# Changing a minibinder against MazF, step by step

The target is the bacterial toxin MazF: MYRQGDILLIPIPFSDLTSNKKRPVLVLSNDDYNSRTEDILVAAITSNLTAKDYIVMLTNHDLAEGTLKMDSCVRVDKIYTLSQSIVINKFGSVKKHIVEKVKEKLNELI

The starting design is a 77-residue minibinder: GEEELIEEILEAARAVGKESVVREVLEVRRESPRVERKFNSALMFYVLAEEREDPEGILEFFDGLLEIVQKYRAENQ

Co-folded model of the target and the binder:
Amino acid sequence: MYRQGDILLIPIPFSDLTSNKKRPVLVLSNDDYNSRTEDILVAAITSNLTAKDYIVMLTNHDLAEGTLKMDSCVRVDKIYTLSQSIVINKFGSVKKHIVEKVKEKLNELI
Amino acid sequence: GEEELIEEILEAARAVGKESVVREVLEVRRESPRVERKFNSALMFYVLAEEREDPEGILEFFDGLLEIVQKYRAENQ
């Protein structure tokens, strides 16, 4: 079972132009939801920092598990529902304050 | 899943003469949860470097794997 704040690797199933693409994602759905369903709600993580709005910056100090050696951000405007069965790997997890920042940014978007 | 990513990494490693380093990490990670965690963090760096089309980052990834193995062996002699 994957947990809120986990950083996962997934394939990108909806991109016809880049069928081999893989993307890190942040698990947003809470632990109770994740334990009761096959699906999880996630947000994309990227090292492309050109999108300045609706992002949450990630630094190595923001990780509870794992290390981050490249400037990255969570794309709050890139949210997916996907099956836990397609997850390729777990890279680590973020500290709780990152999940809270993503919630705040999502509230600004919607 | 991960097997396909590992084969991709091995192919890239062969192109730059780093296959033995990758294979050594793959063996050692089975013996050490700490190496496993470091390898998973390195995989994240690899995926992000590939997204940016950063060949120097890919070489840094292989250097990072070598450091993981070297530290493991120093601690387990």

All structures and binding effects described here are model predictions, and none is an experimental finding.

## Step 1: Ser41Val + Tyr46Phe

Problem: What happens when the binder's helix 3 loses two hydroxyl groups?

Solution: Ser41Val + Tyr46Phe sharply reduces predicted binding, so the starting design remains the running best. Ser41 rests against the target's Thr67 and hydrogen-bonds to its backbone, while Tyr46 has no steady target contact. The variant cannot be placed with confidence. Valine's side chain cannot make serine's bond, but either change could be responsible.

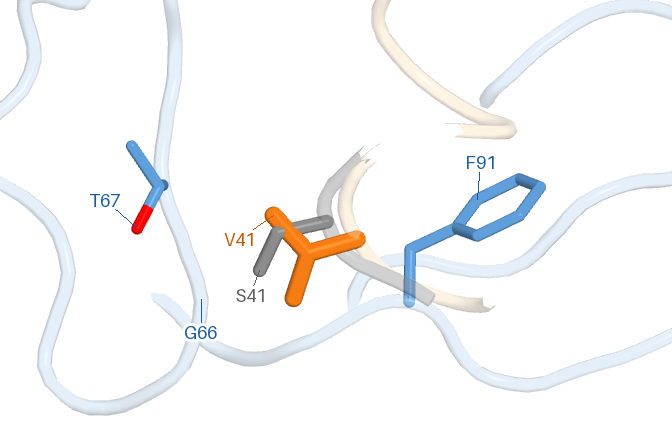
Ser41Val near the target's Gly66, Thr67 and Phe91, with the old side chain gray, the new one orange and target residues blue. Dashes in these pictures mark polar contacts in a single prediction; only those that persist from model to model count as bonds in the text.

## Step 2: Phe45Tyr + Arg52Glu

Problem: How does helix 3 respond to an added hydroxyl and a reversed charge?

Solution: With Phe45Tyr + Arg52Glu, computed binding goes down steeply, and both changes are dropped. Phe45 lies against the target's Lys69 and Met70, and Arg52 against its Ser47 and Met70. No reliable pose emerges afterward. Tyrosine keeps the ring, whereas glutamate is shorter than arginine and oppositely charged, making it the likelier cause.

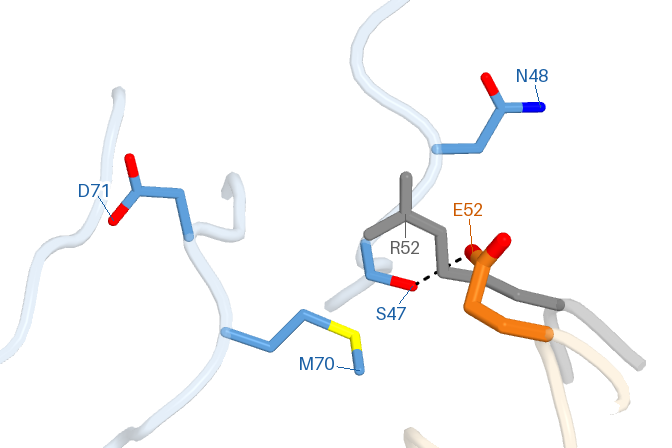
Arg52Glu beside the target's Ser47, Asn48, Met70 and Asp71.

## Step 3: Met44Arg + Leu48Phe

Problem: Can two greasy positions on helix 3 take a charge and a ring?

Solution: Met44Arg + Leu48Phe is a far poorer predicted binder and is set aside. Met44 nestles among the target's Ile7, Pro24, Leu68 and Phe91. Leu48 touches the target's Ser47 and Met70, and its backbone hydrogen-bonds to Ser47. The variant's placement is uncertain. Burying a charge in that hydrophobic patch is probably costly, and the ring may crowd its neighbors.

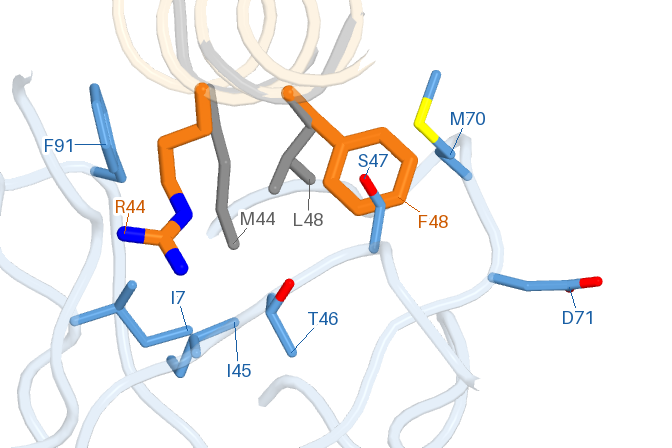
Met44Arg + Leu48Phe laid onto the earlier pose, near the target's Ile7, Ser47, Met70 and Phe91.

## Step 4: Phe45Tyr + Ala49Leu

Problem: What do two larger helix 3 side chains do near the target's Met70?

Solution: Phe45Tyr + Ala49Leu leaves predicted binding essentially unchanged, and the starting design stays. Tyr45 meets the target's Lys69 and Met70 just as phenylalanine does. Leu49 presses against Met70, which alanine only grazes, to no evident benefit. Tyrosine's tolerance here points to Arg52Glu as the trouble in step 2.

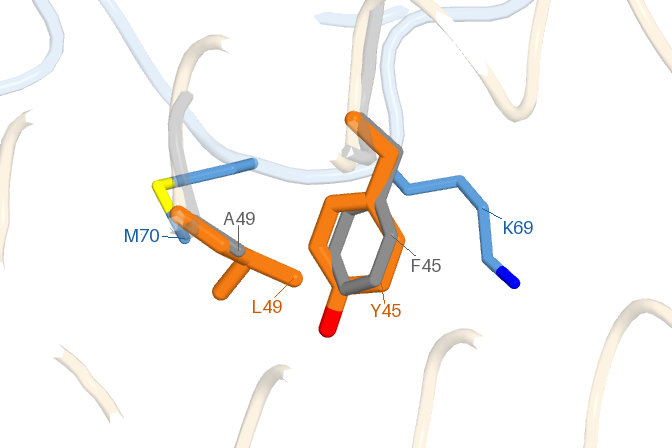
Phe45Tyr + Ala49Leu next to the target's Lys69 and Met70.

## Step 5: Ala49Leu + Glu50Val

Problem: What if the same leucine comes with a valine next door?

Solution: Ala49Leu + Glu50Val is computed to be strongly unfavorable and is not kept. Ala49 brushes the target's Met70, Glu50 has no lasting target contact, and the variant finds no dependable pose. Since leucine is tolerated in step 4, suspicion falls on valine. The contacts offer no explanation, though its branched side chain may destabilize helix 3.

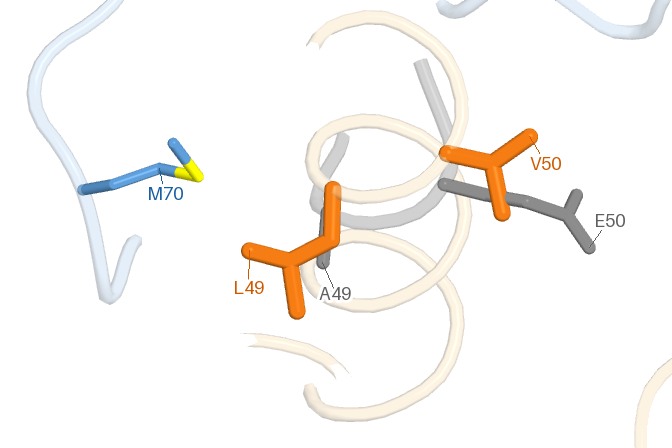
Ala49Leu + Glu50Val with the target's Met70.

## Step 6: Ser41Thr + Arg52Trp

Problem: How does extra bulk fare at two separate points on helix 3?

Solution: Predicted binding is greatly reduced by Ser41Thr + Arg52Trp, so neither is retained. The model no longer settles on a complex. Threonine keeps a hydroxyl that could replace serine's bond to the target's Thr67. Tryptophan, rigid and uncharged, may be a poor substitute for flexible arginine against the target's Ser47 and Met70.

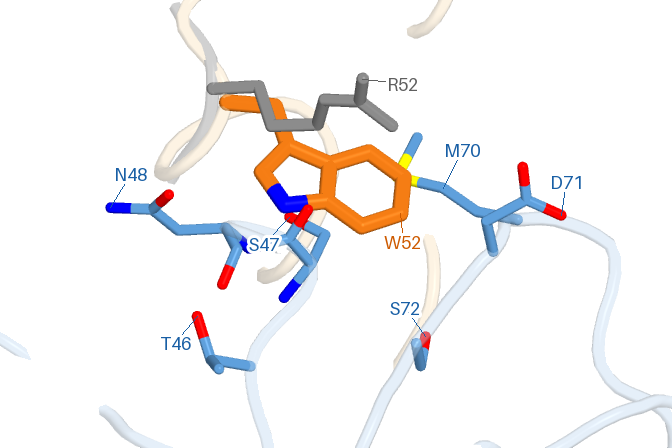
Arg52Trp laid onto the earlier pose, near the target's Ser47, Asn48 and Met70.

## Step 7: Arg37Asn + Arg52Ala

Problem: What follows from replacing two arginines on helix 3?

Solution: Arg37Asn + Arg52Ala makes a much poorer predicted binder and is discarded. Arg37 only skims the target's Glu65, while Arg52 lies against its Ser47 and Met70. The variant has no trustworthy pose. Alanine probably cannot span arginine's distance, although losing two positive charges may also matter.

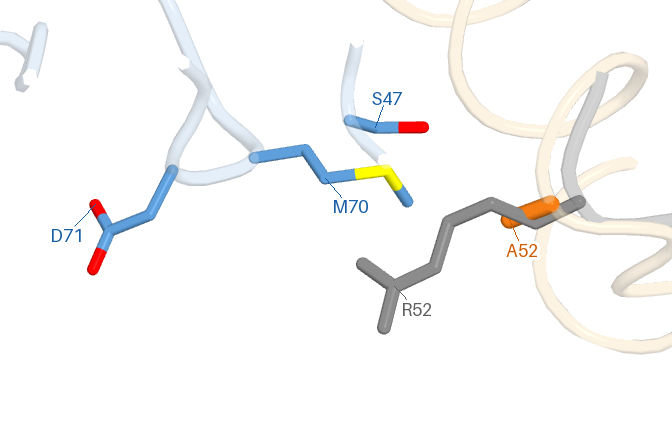
Arg52Ala near the target's Ser47, Met70 and Asp71.

## Step 8: Glu2His + Leu43Asp

Problem: What does histidine on helix 1 do alongside aspartate on helix 3?

Solution: Computed binding falls a long way with Glu2His + Leu43Asp, and the running best stands. Glu2 hydrogen-bonds to the target's Asn89, and Leu43 leans on its Phe91. The new pose is too uncertain to read. A short, charged aspartate is plausibly a poor partner for that aromatic ring, but histidine may contribute.

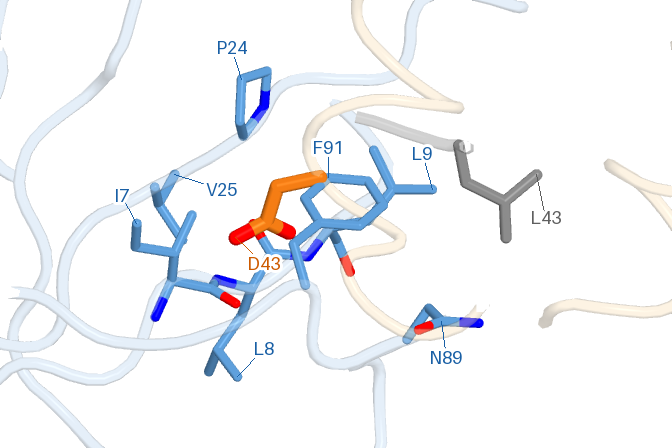
Leu43Asp laid onto the earlier pose, near the target's Ile7, Leu9 and Phe91.

## Step 9: Gly1Ala + Phe45Trp

Problem: What do a methyl group at the binder's N-terminus and a larger ring on helix 3 bring?

Solution: Gly1Ala + Phe45Trp improves predicted binding and becomes the running best. Ala1 sits against the target's Ile88, which glycine hardly reaches. Trp45 keeps the contact with the target's Lys69, trades Met70 for Thr67, and hydrogen-bonds to Thr67, including its backbone. Tryptophan's ring NH is a donor that phenylalanine lacks, which may help, though the credit cannot be divided. The binder's Asn40 also gains packing with the target's Asn89, while Ser41 loses its packing with Thr67.

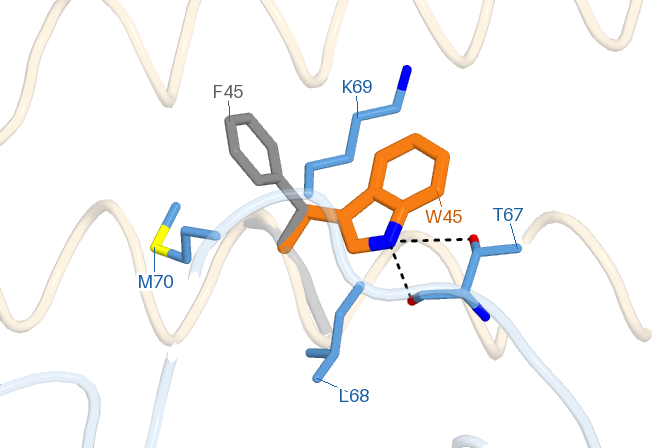
Phe45Trp along the target's Thr67, Leu68, Lys69 and Met70.

## Step 10: Ala1Val + Arg52Asn

Problem: How does a larger first residue combine with an amide on helix 3?

Solution: Ala1Val + Arg52Asn greatly reduces predicted binding and is left behind. Ala1 contacts the target's Ile88 and Arg52 its Ser47 and Met70, but the variant cannot be positioned reliably. Asparagine lacks arginine's length and charge, a likely reason, although valine is not cleared.

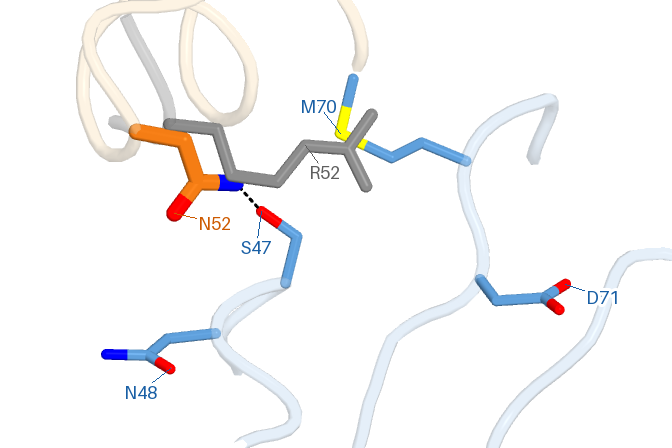
Arg52Asn beside the target's Ser47, Asn48 and Met70.

## Step 11: Glu8Arg + Arg52Glu

Problem: What if helices 1 and 3 swap charges?

Solution: Glu8Arg + Arg52Glu is computed to be highly unfavorable, and the step 9 design stays. Glu8 forms a salt bridge with the target's Lys22 in the starting design but has no steady contact now. Arg52 still meets the target's Ser47 and Met70. The swap preserves net charge yet gives no convincing pose, suggesting that where the charges sit matters.

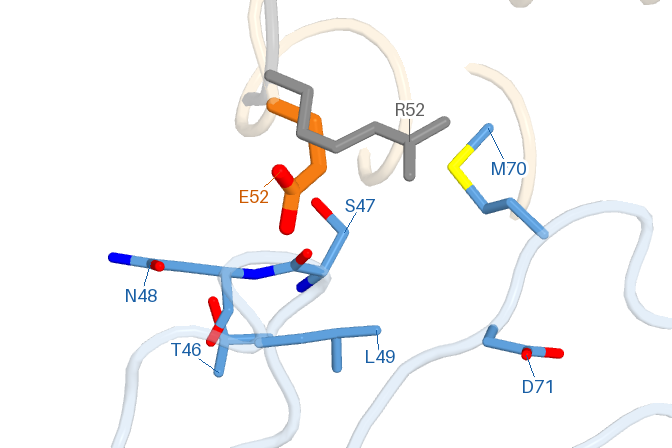
Arg52Glu laid onto the earlier pose, near the target's Ser47, Met70 and Asp71.

## Step 12: Met44Asn + Ala49Val

Problem: How do a small amide and a branched side chain fare on helix 3?

Solution: Met44Asn + Ala49Val sends computed binding far down, so both are dropped. Met44 now fits among the target's Ile7, Ile45, Leu68 and Phe91, while Ala49 grazes its Met70. The variant's pose is unresolved. As in step 3, a polar group probably suits methionine's oily surroundings badly, and valine may also strain the helix.

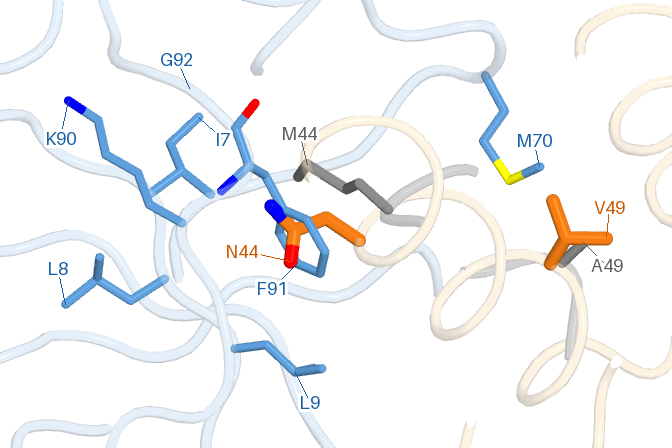
Met44Asn + Ala49Val laid onto the earlier pose, near the target's Ile7, Met70 and Phe91.

## Step 13: Leu48Ile + Glu60Ser

Problem: What comes of a leucine isomer on helix 3 and a serine on helix 4?

Solution: Leu48Ile + Glu60Ser is a far poorer predicted binder and is not adopted. Leu48 lies against the target's Ser47 and Met70, whereas Glu60 makes no steady target contact. No firm pose remains. Isoleucine branches closer to the backbone, so shape may matter here, or serine may weaken helix 4.

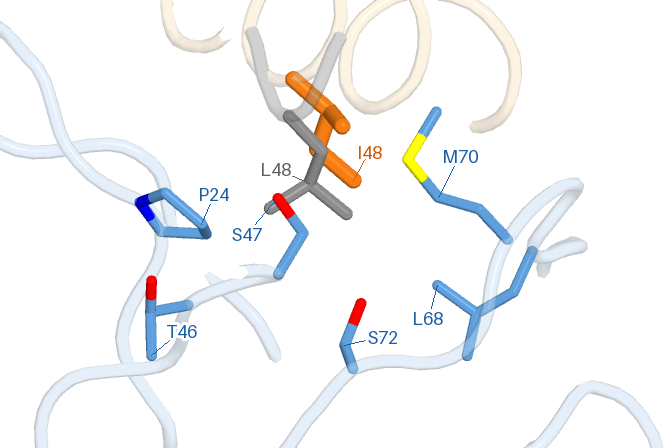
Leu48Ile among the target's Ser47, Leu68, Met70 and Ser72.

## Step 14: Glu4Ser + Arg52Glu

Problem: What if helix 1 loses a glutamate while helix 3 gains one?

Solution: Predicted binding is much reduced with Glu4Ser + Arg52Glu, leaving the running best in place. Glu4 only brushes the target's Asn20 and Lys22, and the variant cannot be placed with any certainty. Arg52Glu has the same result with different partners, so losing arginine against the target's Ser47 and Met70 is the likely cause.

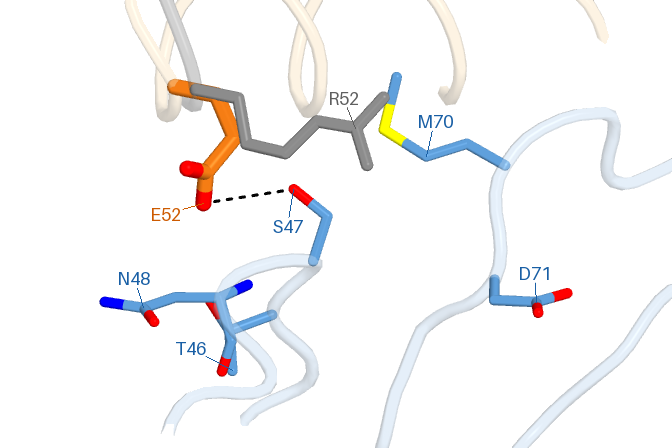
Arg52Glu with the target's Thr46, Ser47, Met70 and Asp71.

## Step 15: Glu8Tyr + Ser41Gly

Problem: What happens when helix 1 gains a ring and helix 3 loses a side chain?

Solution: Glu8Tyr + Ser41Gly reduces predicted binding and is not carried forward. Unlike glutamate, Tyr8 settles against the target's Leu9 and Lys22. Gly41 loses serine's bond to the target's Thr67 and scarcely touches it.

Elsewhere, the binder's Glu4, Glu11 and Asn40 gain contacts with the target's Ile88, Asn20 and Phe91, respectively. However, Ala1 loses Ile88, Glu2 loses its bond to Asn89, and Asn40 stops packing there. These losses, or glycine's flexibility within a helix, may outweigh the gains.

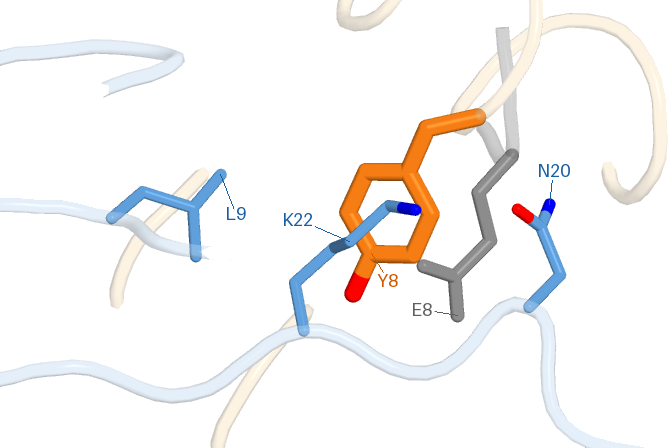
Glu8Tyr near the target's Leu9, Asn20 and Lys22, with the old binder laid onto the new pose.

## Step 16: Glu2Tyr + Trp45Asn

Problem: What if a ring arrives on helix 1 as one leaves helix 3?

Solution: Computed binding goes up with Glu2Tyr + Trp45Asn, the new running best. Tyr2 exchanges glutamate's hydrogen bond to the target's Asn89 for packing against Ile88 and Asn89. Asn45 hydrogen-bonds to the backbone of the target's Thr67 and Lys69, and still lies against Lys69. An amide can both donate and accept hydrogen bonds, which may suit this loop, though neither change is tested alone.

The binder's Asn40 now bonds to Asn89 through its own backbone, and Ser41 bonds to the backbone of the target's Phe91.

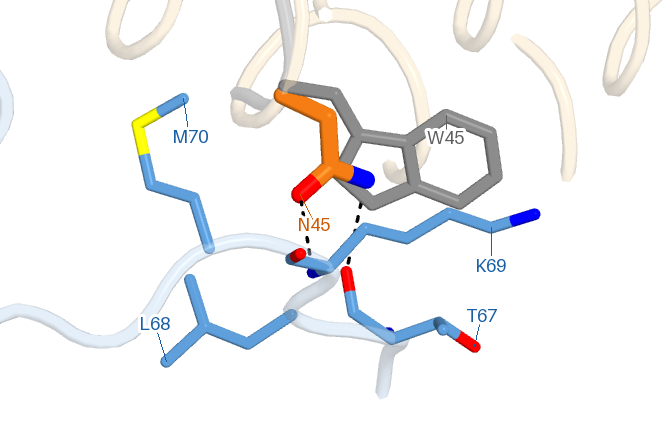
Trp45Asn along the target's Thr67, Leu68, Lys69 and Met70.

## Step 17: Val28Ile + Ser41Val

Problem: What do more hydrophobic side chains do on helices 2 and 3?

Solution: Val28Ile + Ser41Val is a better predicted binder and takes over as the running best. Neither residue at position 28 touches the target steadily, so any effect there is probably indirect. Val41 gives up serine's bond to the target's Phe91 and rests on its Gly66, where the absent side chain may leave room.

The binder's Arg37 gains packing and a salt bridge with the target's Glu65. Asn40 stops packing on the target's Asn89 and trades its backbone bond for a side-chain one. Ser41Val also appears in step 1, so the different outcome may reflect its partner change or its altered surroundings.

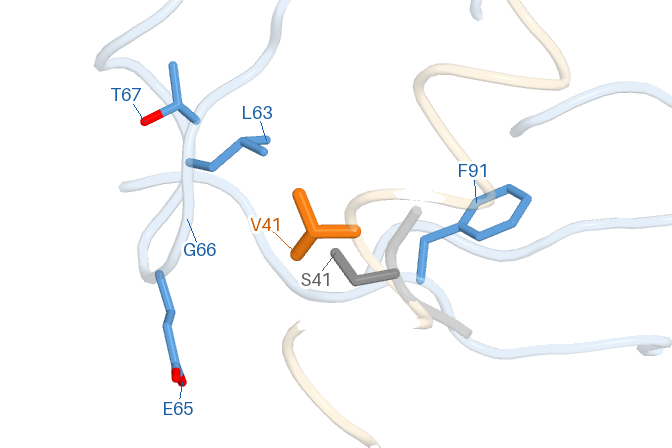
Ser41Val near the target's Glu65, Gly66, Thr67 and Phe91.

## Step 18: Asn45Tyr + Leu59Ser

Problem: How does a ring at position 45 fare now, with a serine on helix 4?

Solution: Asn45Tyr + Leu59Ser is computed to be strongly unfavorable and is dropped. Tyr45 loses asparagine's bonds to the backbone of the target's Thr67 and Lys69, instead bonding to Asn60 and lying against Leu63, Leu68 and Met70. The binder's Leu48 gains the target's Pro24 and Thr46 but loses Ser72, and Asp54 loses Met70.

The lost bonds may matter, but tyrosine is tolerated in step 4. Position 59 has no steady target contact before or after, so serine could instead be unsettling the binder's fold.

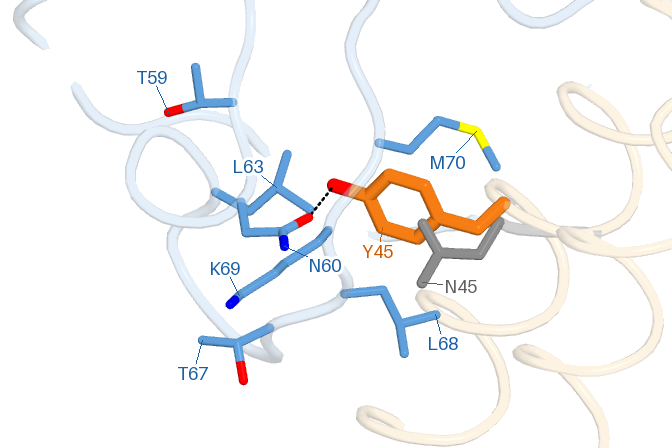
Asn45Tyr among the target's Asn60, Leu63, Thr67, Leu68, Lys69 and Met70.

## The overall best design

The best design comes from step 17: AYEELIEEILEAARAVGKESVVREVLEIRRESPRVERKFNVALMNYVLAEEREDPEGILEFFDGLLEIVQKYRAENQ

It differs from the start by Gly1Ala + Glu2Tyr + Val28Ile + Ser41Val + Phe45Asn. It is a far better predicted binder, with a confidently modelled interface.

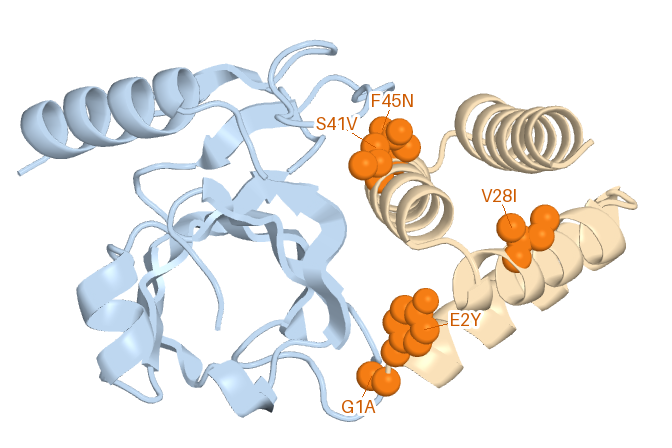
The whole complex, with the target pale blue, the binder pale orange and side chains that differ from the start as orange spheres.

## What MazF wants from a binder

The predictions favor an interface carried by helix 3, with a hydrophobic center. The binder's Met44 fits among the target's Ile7, Ile45, Leu68 and Phe91, flanked by Leu43 on Phe91 and Val47 on Leu9. The binder's Leu48 covers the target's Ser47, Met70 and Ser72.

Around that center, they favor well-placed polar groups. The binder's Asn45 bonds to the backbone of the target's Thr67 and Lys69, Glu51 to Thr46 and Ser47, and Asn40 to Asn89. Arg37 pairs with the target's Glu65, and the long Arg52 lies along its Ser47 and Met70. The binder's Val41 adds packing on the target's Gly66, as do Ala1 and Tyr2 on Ile88.

The predictions argue against replacing the binder's Arg52, putting polar or charged side chains at 43 or 44, or reshaping Leu48. They also suggest care with Glu50, Leu59 and Glu60, despite their lack of steady target contacts. Because every change comes in a pair, these preferences are inferences, best supported at Arg52.